Researcher: The target is skeletal muscle troponin C: MTDAQQEARSYLSEEMLAEFKAAFDMFDTDGGGDISTKELGTVMRMLGQNPTREELEEIIEEVDEDGSGSIDFEEFLVMMVRLLKEDQAGKSEEELAECFRVLDKNGDGYIDRDEFAEIIRSTGESISEEEIDELLKDGDKNNDGMLDFDEFLKMMENVQ

The starting minibinder is: SLPPLYRFAFRLLRFLARYGVDERLKRKVLDEIERRAREEGNESLIRFIRKARGIENLVEIFALFNIWLYVQRYRERRRQ

This is the structural model for those sequences.
């Protein structure tokens, strides 16, 4: 293992390493420990990175010096850690706004109790009327008996 | 912090929502989350994935998963 590969591993927690391995393995079609460089962008995006086309081309050129068209997991880790060190921005509020719009079927800007109950049941959970009331009470900071986007955003911050 | 399985699922379902992938990749992602849920005996997550397979809108799947997480975290806090 090269010095760069050792350094990359030391940067990652065991949990992150396992998650990176899991995503990588989804594209290791023959179990050989390599994936096609054609899949590299997809795997990186699964793991929350968004390299530009130019960045991806540079990464592929760097790791595929012999033209094999494949990358192993250790090479992948080095490139992922480099991207992680450069990553400065998140966009979770815009994502949660889109989530809220999808859940707000009637588009009125609120999720009322009946809608909230149905949303939870759509997840496959069995939920009692008492639990519905308690979850709403926990999230309904302005006590209007409904969830607006700001309250939804606060709720979602607590699950991360 | 989230359990590792839930963080794995979160990342993959967010990926589906962000990039609007085709049905084959959607199925591959959902299969892998379900496989891991079965390994841990997490029946609640298995039920979620079954519901998600029938949902066409990938953003809706991710939105529902965030609600599912909220319910799990709420129930966890109630136990303590």
């Amino acid at each position: 293992m090269t010095d760069a590969q050792q350094e990359a591993r030391s940067y990652l927690s065991e949990e992150m390493l396992a998650e990176f391995k899991a995503a990588f393995d989804m594209f290791d079609t023959d179990g050989g420990g390599d994936i096609s460089t054609k899949e590299l962008g997809t795997v990186m995006r699964m793991l929350g990175q968004n390299p530009t086309r130019e960045e991806l081309e540079e990464i592929i050129e760097e790791v595929d010096e012999d033209g094999s068209g494949s990358i192993d997991f250790e090479e992948f880790l080095v490139m992922m850690v480099r991207l992680l060190k450069e990553d400065q921005a998140g966009k979770s509020e815009e994502e949660l706004a889109e989530c809220f719009r999808v859940l707000d079927k009637n588009g009125d800007g609120y999720i009322d109790r009946d809608e909230f109950a149905e949303i939870i049941r759509s997840t496959g959970e069995s939920i009692s009327e008492e639990e519905i009331d308690e979850l709403l009470k926990d999230g309904d900071k302005n006590n209007d008996g409904m969830l607006d986007f700001d309250e939804f955003l606060k709720m979602m911050e607590n699950v991360q | 912090s989230l359990p590792p399985l839930y963080r794995f699922a979160f990342r993959l379902l967010r990926f589906l929502a962000r990039y609007g992938v085709d049905e084959r990749l959607k199925r591959k992602v959902l299969d892998e989350i379900e496989r891991r849920a079965r390994e841990e005996g997490n029946e609640s997550l298995i039920r979620f994935i079954r519901k998600a397979r029938g949902i066409e809108n990938l953003v809706e799947i991710f939105a529902l998963f965030n609600i599912w997480l909220y319910v799990q975290r709420y129930r966890e806090r109630r136990r303590q």

Modeller: All structures and effects on binding here are computed predictions, not measurements.

Researcher: What does A63I with I67V do in the binder's fourth helix?

Modeller: It ranks lower, so the starting design remains the parent sequence, the best so far. I63 keeps alanine's contacts with target C99 and L103 and adds F100. V67 leaves target L103 and meets T123, F152 and M156, while binder E60 loses its salt bridge to target K105. Redistributing bulk may disturb the helix's fit.

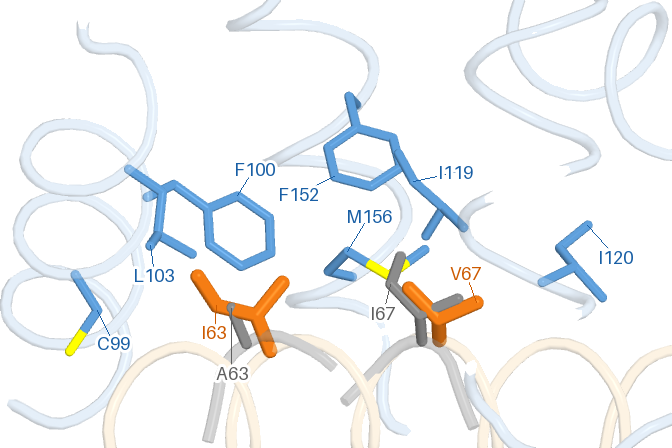
A63I and I67V near target C99, L103 and I119, with old side chains gray, new ones orange and target residues blue. Here and below, any dashes link polar atoms that lie close in one sampled model; the text counts only contacts that most of the models share.

Researcher: What about R11E, R18K, E60V and A63F?

Modeller: That variant ranks far lower, and the pose shifts. The binder gives up salt bridges from R11, R18 and E60 to target E19, E95 and K105, respectively. F63 reaches target L96 and F152, but the added hydrophobic contact apparently cannot compensate.

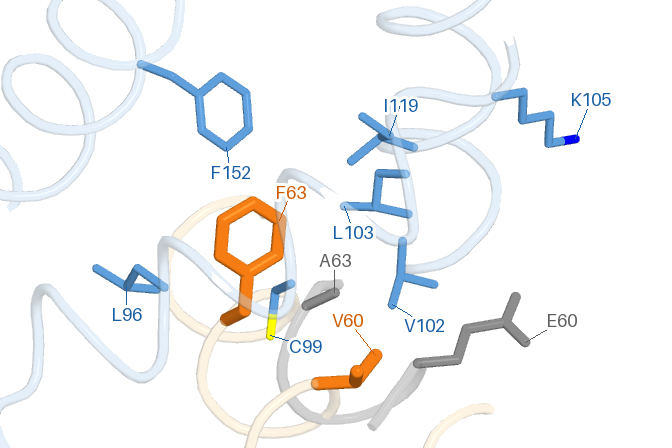
A63F and E60V beside target C99, V102, L103 and K105.

Researcher: And L2V, R18Q, Y70D and R78Y?

Modeller: These are expected to hurt. In helix 4, Y70 lies against target L135, M155, M156 and V159 and hydrogen-bonds to D138. Aspartate, short and charged, retains only M155 from that largely hydrophobic patch. R78Y also removes a salt bridge to target E134, so either loss could matter.

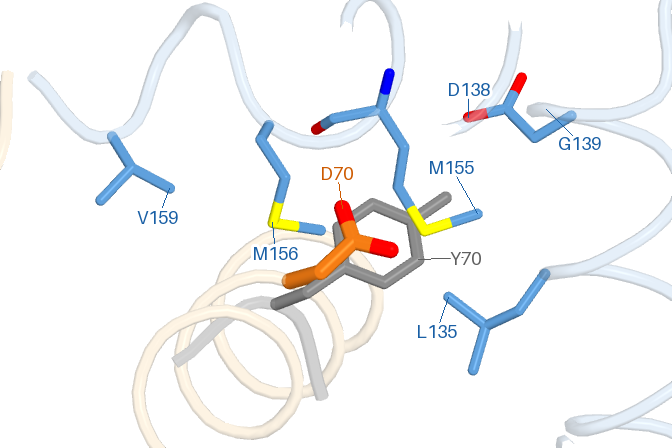
Y70D among target L135, D138, M155, M156 and V159.

Researcher: How do R7F and F8L fare in helix 1?

Modeller: They rank about level, and the parent sequence stays. F7 trades salt bridges with target E15 and E19 for packing against E19, while L8 still touches target A22. Those bridges seem dispensable in this combination.

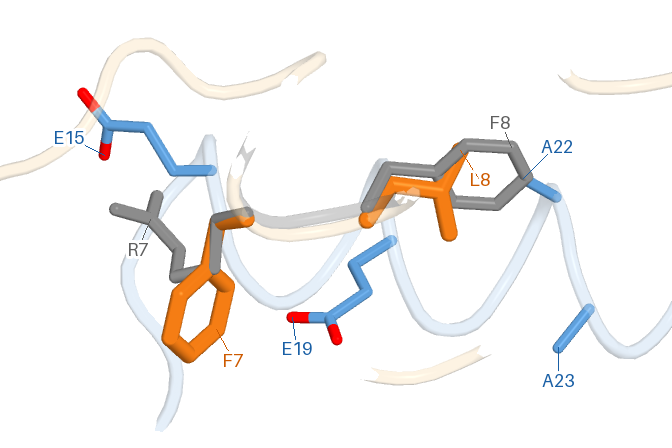
R7F and F8L facing target E15, E19 and A22.

Researcher: What happens with F15Y, Y19E, A63W and I67R?

Modeller: The variant ranks far lower and cannot be placed reliably on the target. In the parent sequence, A63 and I67 both meet target L103. A bulky tryptophan and a charged arginine plausibly suit that nonpolar surface poorly, though the helix 1 replacements may contribute.

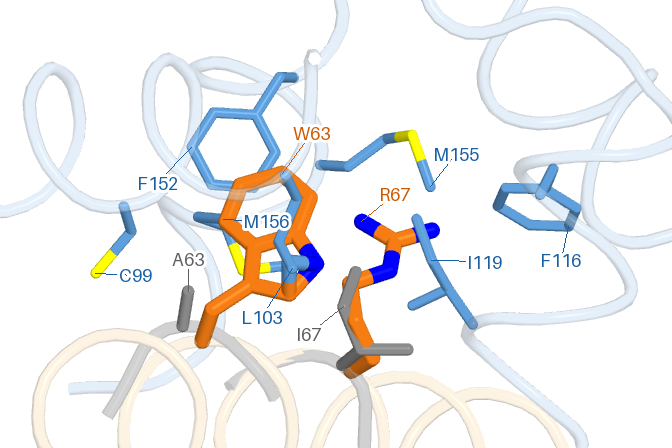
I67R and A63W with target C99, L103, F116 and I119.

Researcher: And with R18Y, V29N, N57R and L69I?

Modeller: They are expected to hurt greatly, again leaving the placement uncertain. Tyrosine cannot reproduce R18's salt bridge to target E95, and asparagine is polar where V29 met target M26. Without dependable new contacts, the cause remains open.

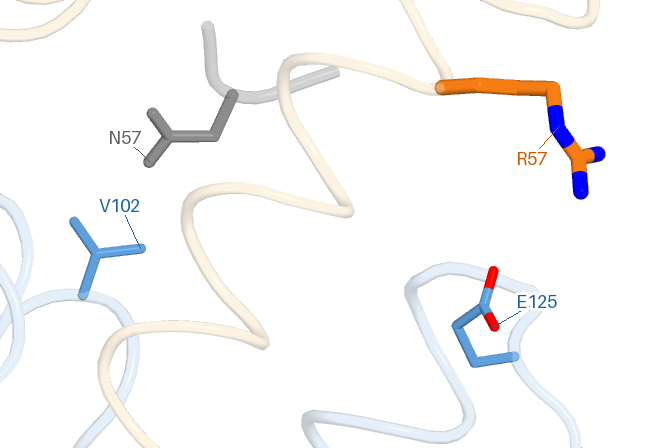
N57R overlaid on the parent sequence's pose, with target V102 and E125.

Researcher: What do E32V and N66L do?

Modeller: They are expected to help, and this variant becomes the parent sequence. In helix 4, L66 touches target M156 as asparagine did, but leucine is probably a better partner for nonpolar methionine. In helix 2, V32 loses glutamate's steady contact with target M26. Neither replacement can be credited alone.

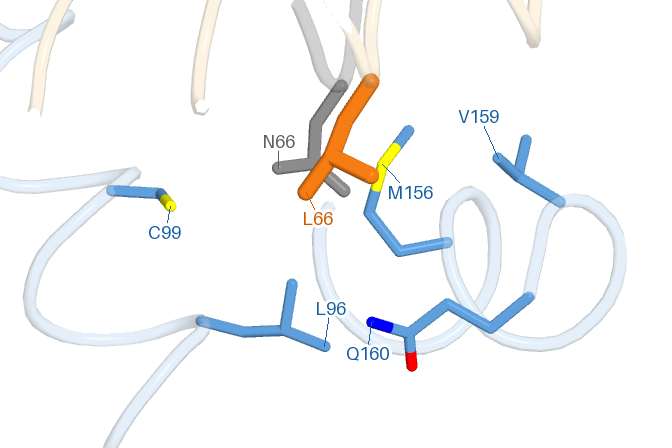
N66L near target L96, C99 and M156.

Researcher: How about F8R, L12I, K28H and L66D?

Modeller: This set ranks lower. D66 still meets target M156, but now puts a charge against it. In helix 1, I12 loses leucine's packing with target F27 and M46, and R8 only grazes target E19 where F8 rested on A23. Poorer hydrophobic contact in both regions is a likely explanation.

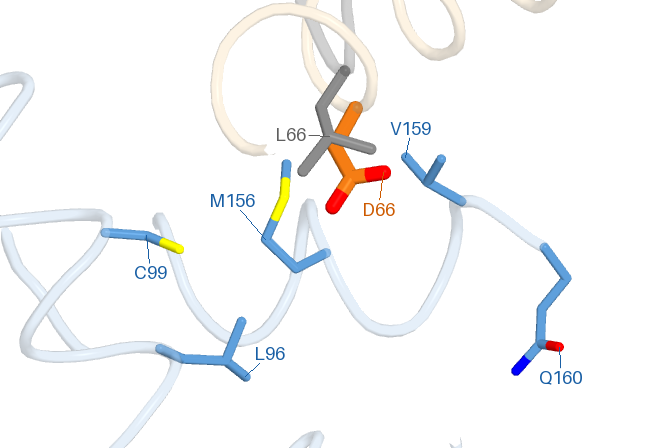
L66D beside target L96, M156 and V159.

Researcher: What comes of R11L, F15M, W68L and Y74D?

Modeller: They rank far lower, with no trustworthy arrangement of the complex. In the parent sequence, F15 covers target R45 and M46, W68 covers target T123 and E125, and Y74 covers target E134 and L135. Removing those rings, plus R11's salt bridge to target E95, may strip away too much support.

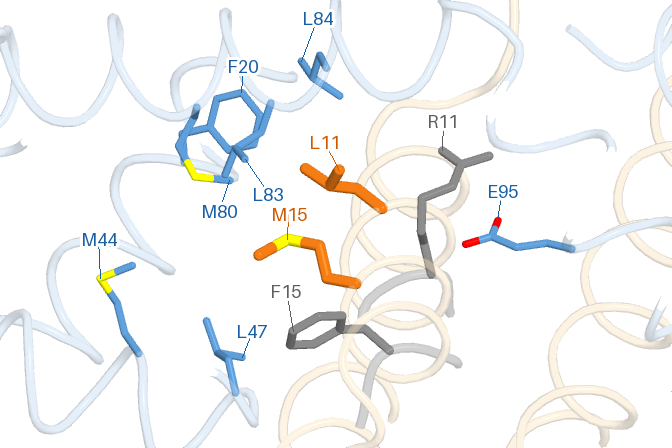
R11L and F15M with target M44, L47 and E95.

Researcher: And F8R, R14W, K51E and R78T?

Modeller: The combination is expected to hurt. R8 gains a salt bridge to target E19, but W14 forfeits those to target E95 and E98, despite still touching both. T78 loses the bridge to target E134. Removing positive charge probably suits this acidic surface poorly.

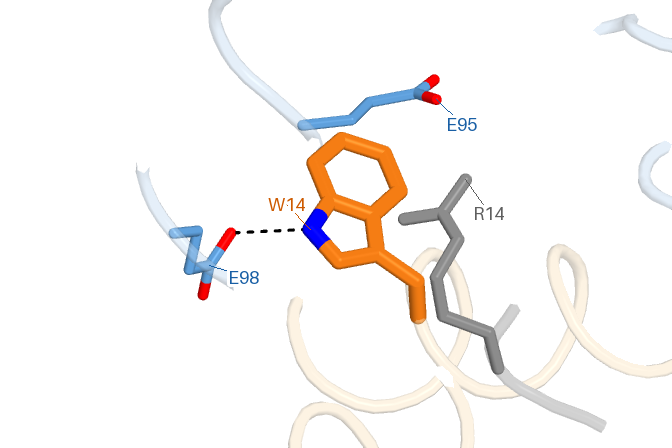
R14W opposite target E95 and E98.

Researcher: Where do R7S, K28R, K51R and R73Q rank?

Modeller: About the same, so they are not carried forward. S7 and R28 gain hydrogen bonds to the target backbone at Q160 and M26, while Q73 loses those at N158 and V159. R51 rests on target G124 as lysine did. The gains and losses may cancel.

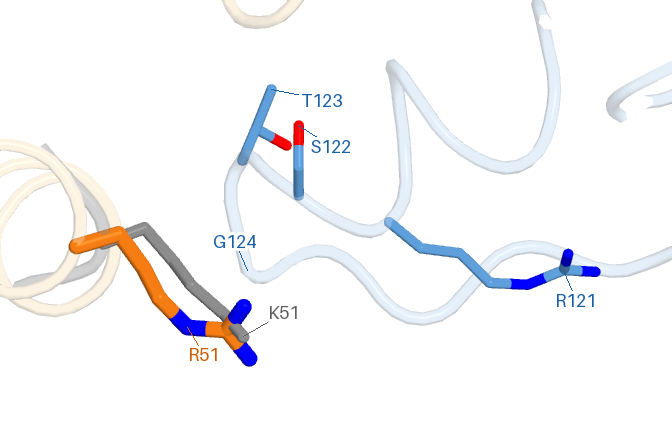
K51R near target S122, T123 and G124.

Researcher: What about the methionine pair, A63M and I67M?

Modeller: It is expected to hurt substantially. M63 touches the same target residues as alanine, C99 and L103, while M67 keeps target I119 but exchanges L103 and T123 for F116. Both remain hydrophobic, which suggests that size and shape matter here.

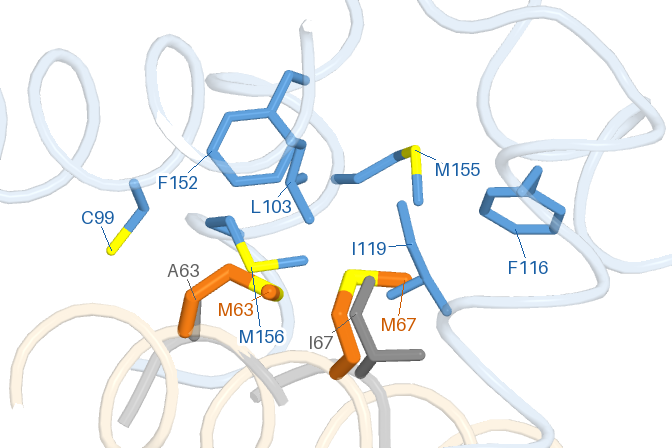
I67M and A63M amid target C99, L103, F116 and I119.

Researcher: How does E60D with Y70E compare?

Modeller: It ranks lower. D60 preserves the salt bridge to target K105 but leaves V102. E70, like the earlier aspartate, keeps only target M155, losing tyrosine's broad packing and hydrogen bonds. Nearby target D138 may also repel it.

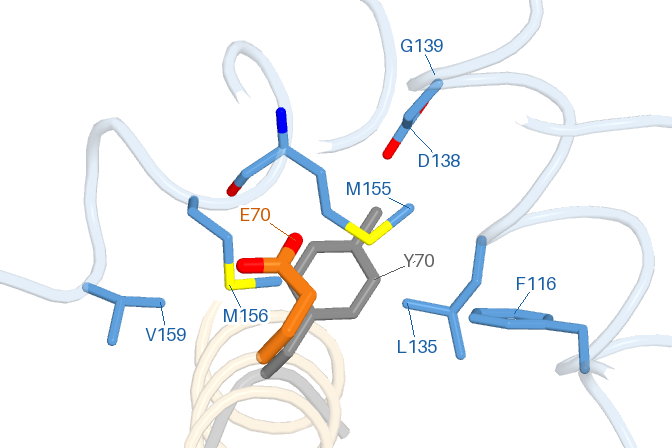
Y70E alongside target L135, D138 and M155.

Researcher: And A63L with L66S?

Modeller: That pair ranks far lower, and the binder sits differently. L63 keeps target C99 but swaps L103 for F152, while S66 offers target M156 only a small polar side chain. Binder V59 loses target V102, and binder E60 loses its bridge to target K105, consistent with extra bulk displacing the helix.

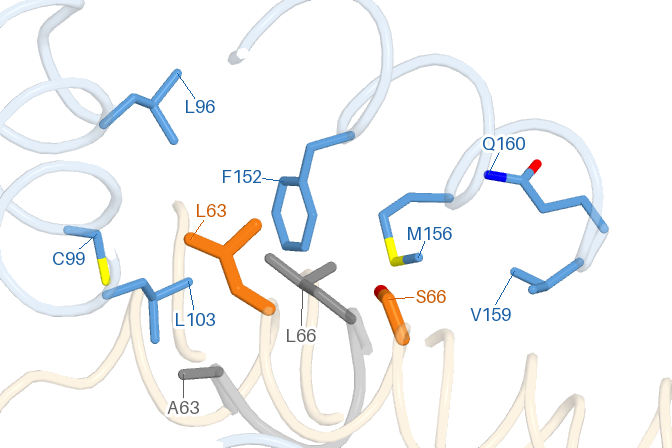
A63L and L66S near target C99, L103, F152 and M156.

Researcher: What of R7Q, A63L, L66F and Y70F?

Modeller: They are expected to hurt considerably. L63, F66 and F70 add contacts with target F152, L96 and F116, respectively, but F70 lacks the hydroxyl for tyrosine's hydrogen bonds to target D138 and the L135 backbone. Crowding or lost polar pairing may outweigh the extra packing.

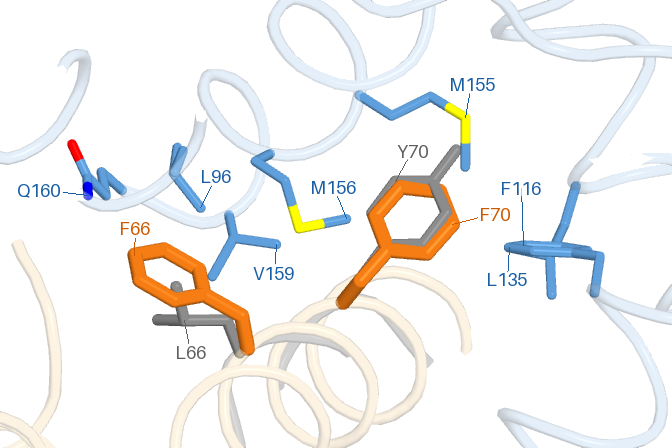
Y70F and L66F with target L96, F116, L135 and M156.

Researcher: How does A63I fare with R75L?

Modeller: It ranks far lower. Near the end of helix 4, R75 forms salt bridges with target E125 and E131 and a hydrogen bond to the S126 backbone, whereas leucine merely brushes E125. I63 keeps target C99 and L103, but binder I67 loses that leucine. Both replacements could contribute.

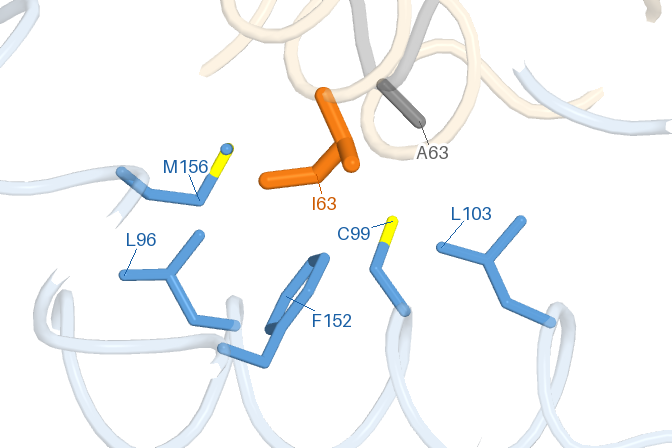
A63I beside target C99, L103 and F152.

Researcher: What about L2P, L13F, R36M and Y74W?

Modeller: This variant ranks higher and becomes the parent sequence. In helix 4, W74 gives up a hydrogen bond to target E134 but lies across E131 as well as E134 and L135. P2 hardly meets the target, yet neighbouring binder P3 now rests on target A18, E19 and A22, perhaps because proline stiffens the terminal loop. F13 and M36 make no lasting target contact, and the individual contributions are unresolved.

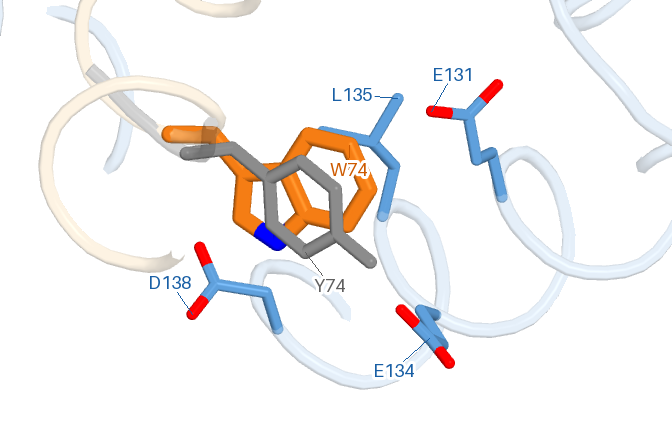
Y74W against target E131, E134 and L135.

Researcher: And F10H with L58D?

Modeller: They are expected to hurt. In helix 1, H10 only skims target Q160, where phenylalanine packed, and binder P3 loses its new contacts. Position 58 in helix 4 has no steady target partner before or after, so the contacts do not explain its role.

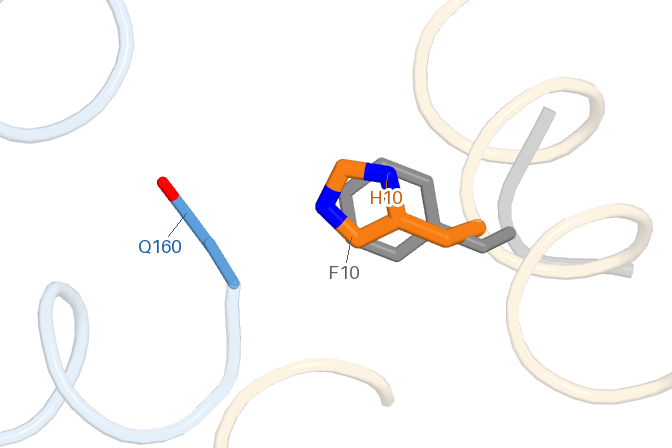
F10H next to target Q160.

Researcher: Which design is best overall?

Modeller: The one carrying L2P, L13F, E32V, R36M, N66L and Y74W, which ranks far higher than the start and has a confidently predicted interface: SPPPLYRFAFRLFRFLARYGVDERLKRKVLDVIERMAREEGNESLIRFIRKARGIENLVEIFALFLIWLYVQRWRERRRQ

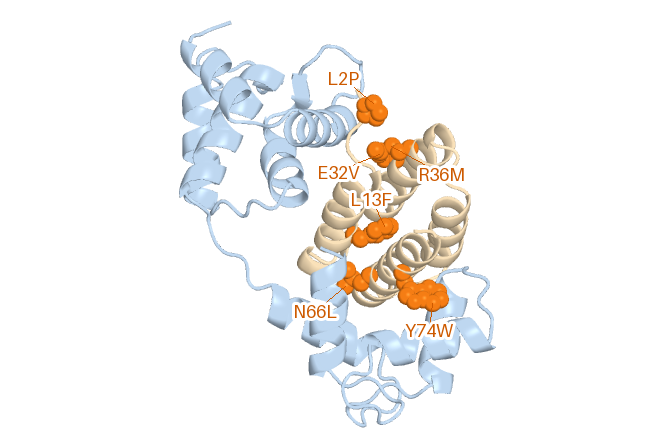
The whole final complex, with the target pale blue, the binder pale orange and side chains that differ from the start as orange spheres.

Researcher: What does this target want from a binder?

Modeller: The predictions favor a closely fitting hydrophobic face on helix 4, although the replacements always came in groups, so each preference is an inference. That face has small A63 against target C99 and L103, I67 against target L103 and I119, and nonpolar L66 against target M156. Aromatic side chains extend it: W68 at target T123 and E125, W74 at target E131, E134 and L135, and Y70 on the target's M155 and M156 patch, hydrogen-bonded to D138.

Around it, they favor complementary charges, with binder R75, R77 and R78 facing target E125, E131, E134 and D138, and binder E60 facing target K105. Binder L12, F15 and L25 add hydrophobic cover around target M46.

The predictions argue against enlarging binder position 63, since every variant that did so ranked lower. They also disfavor acidic side chains at 66 or 70, stripping the interface of its aromatic rings, and removing the arginines at 75 and 78.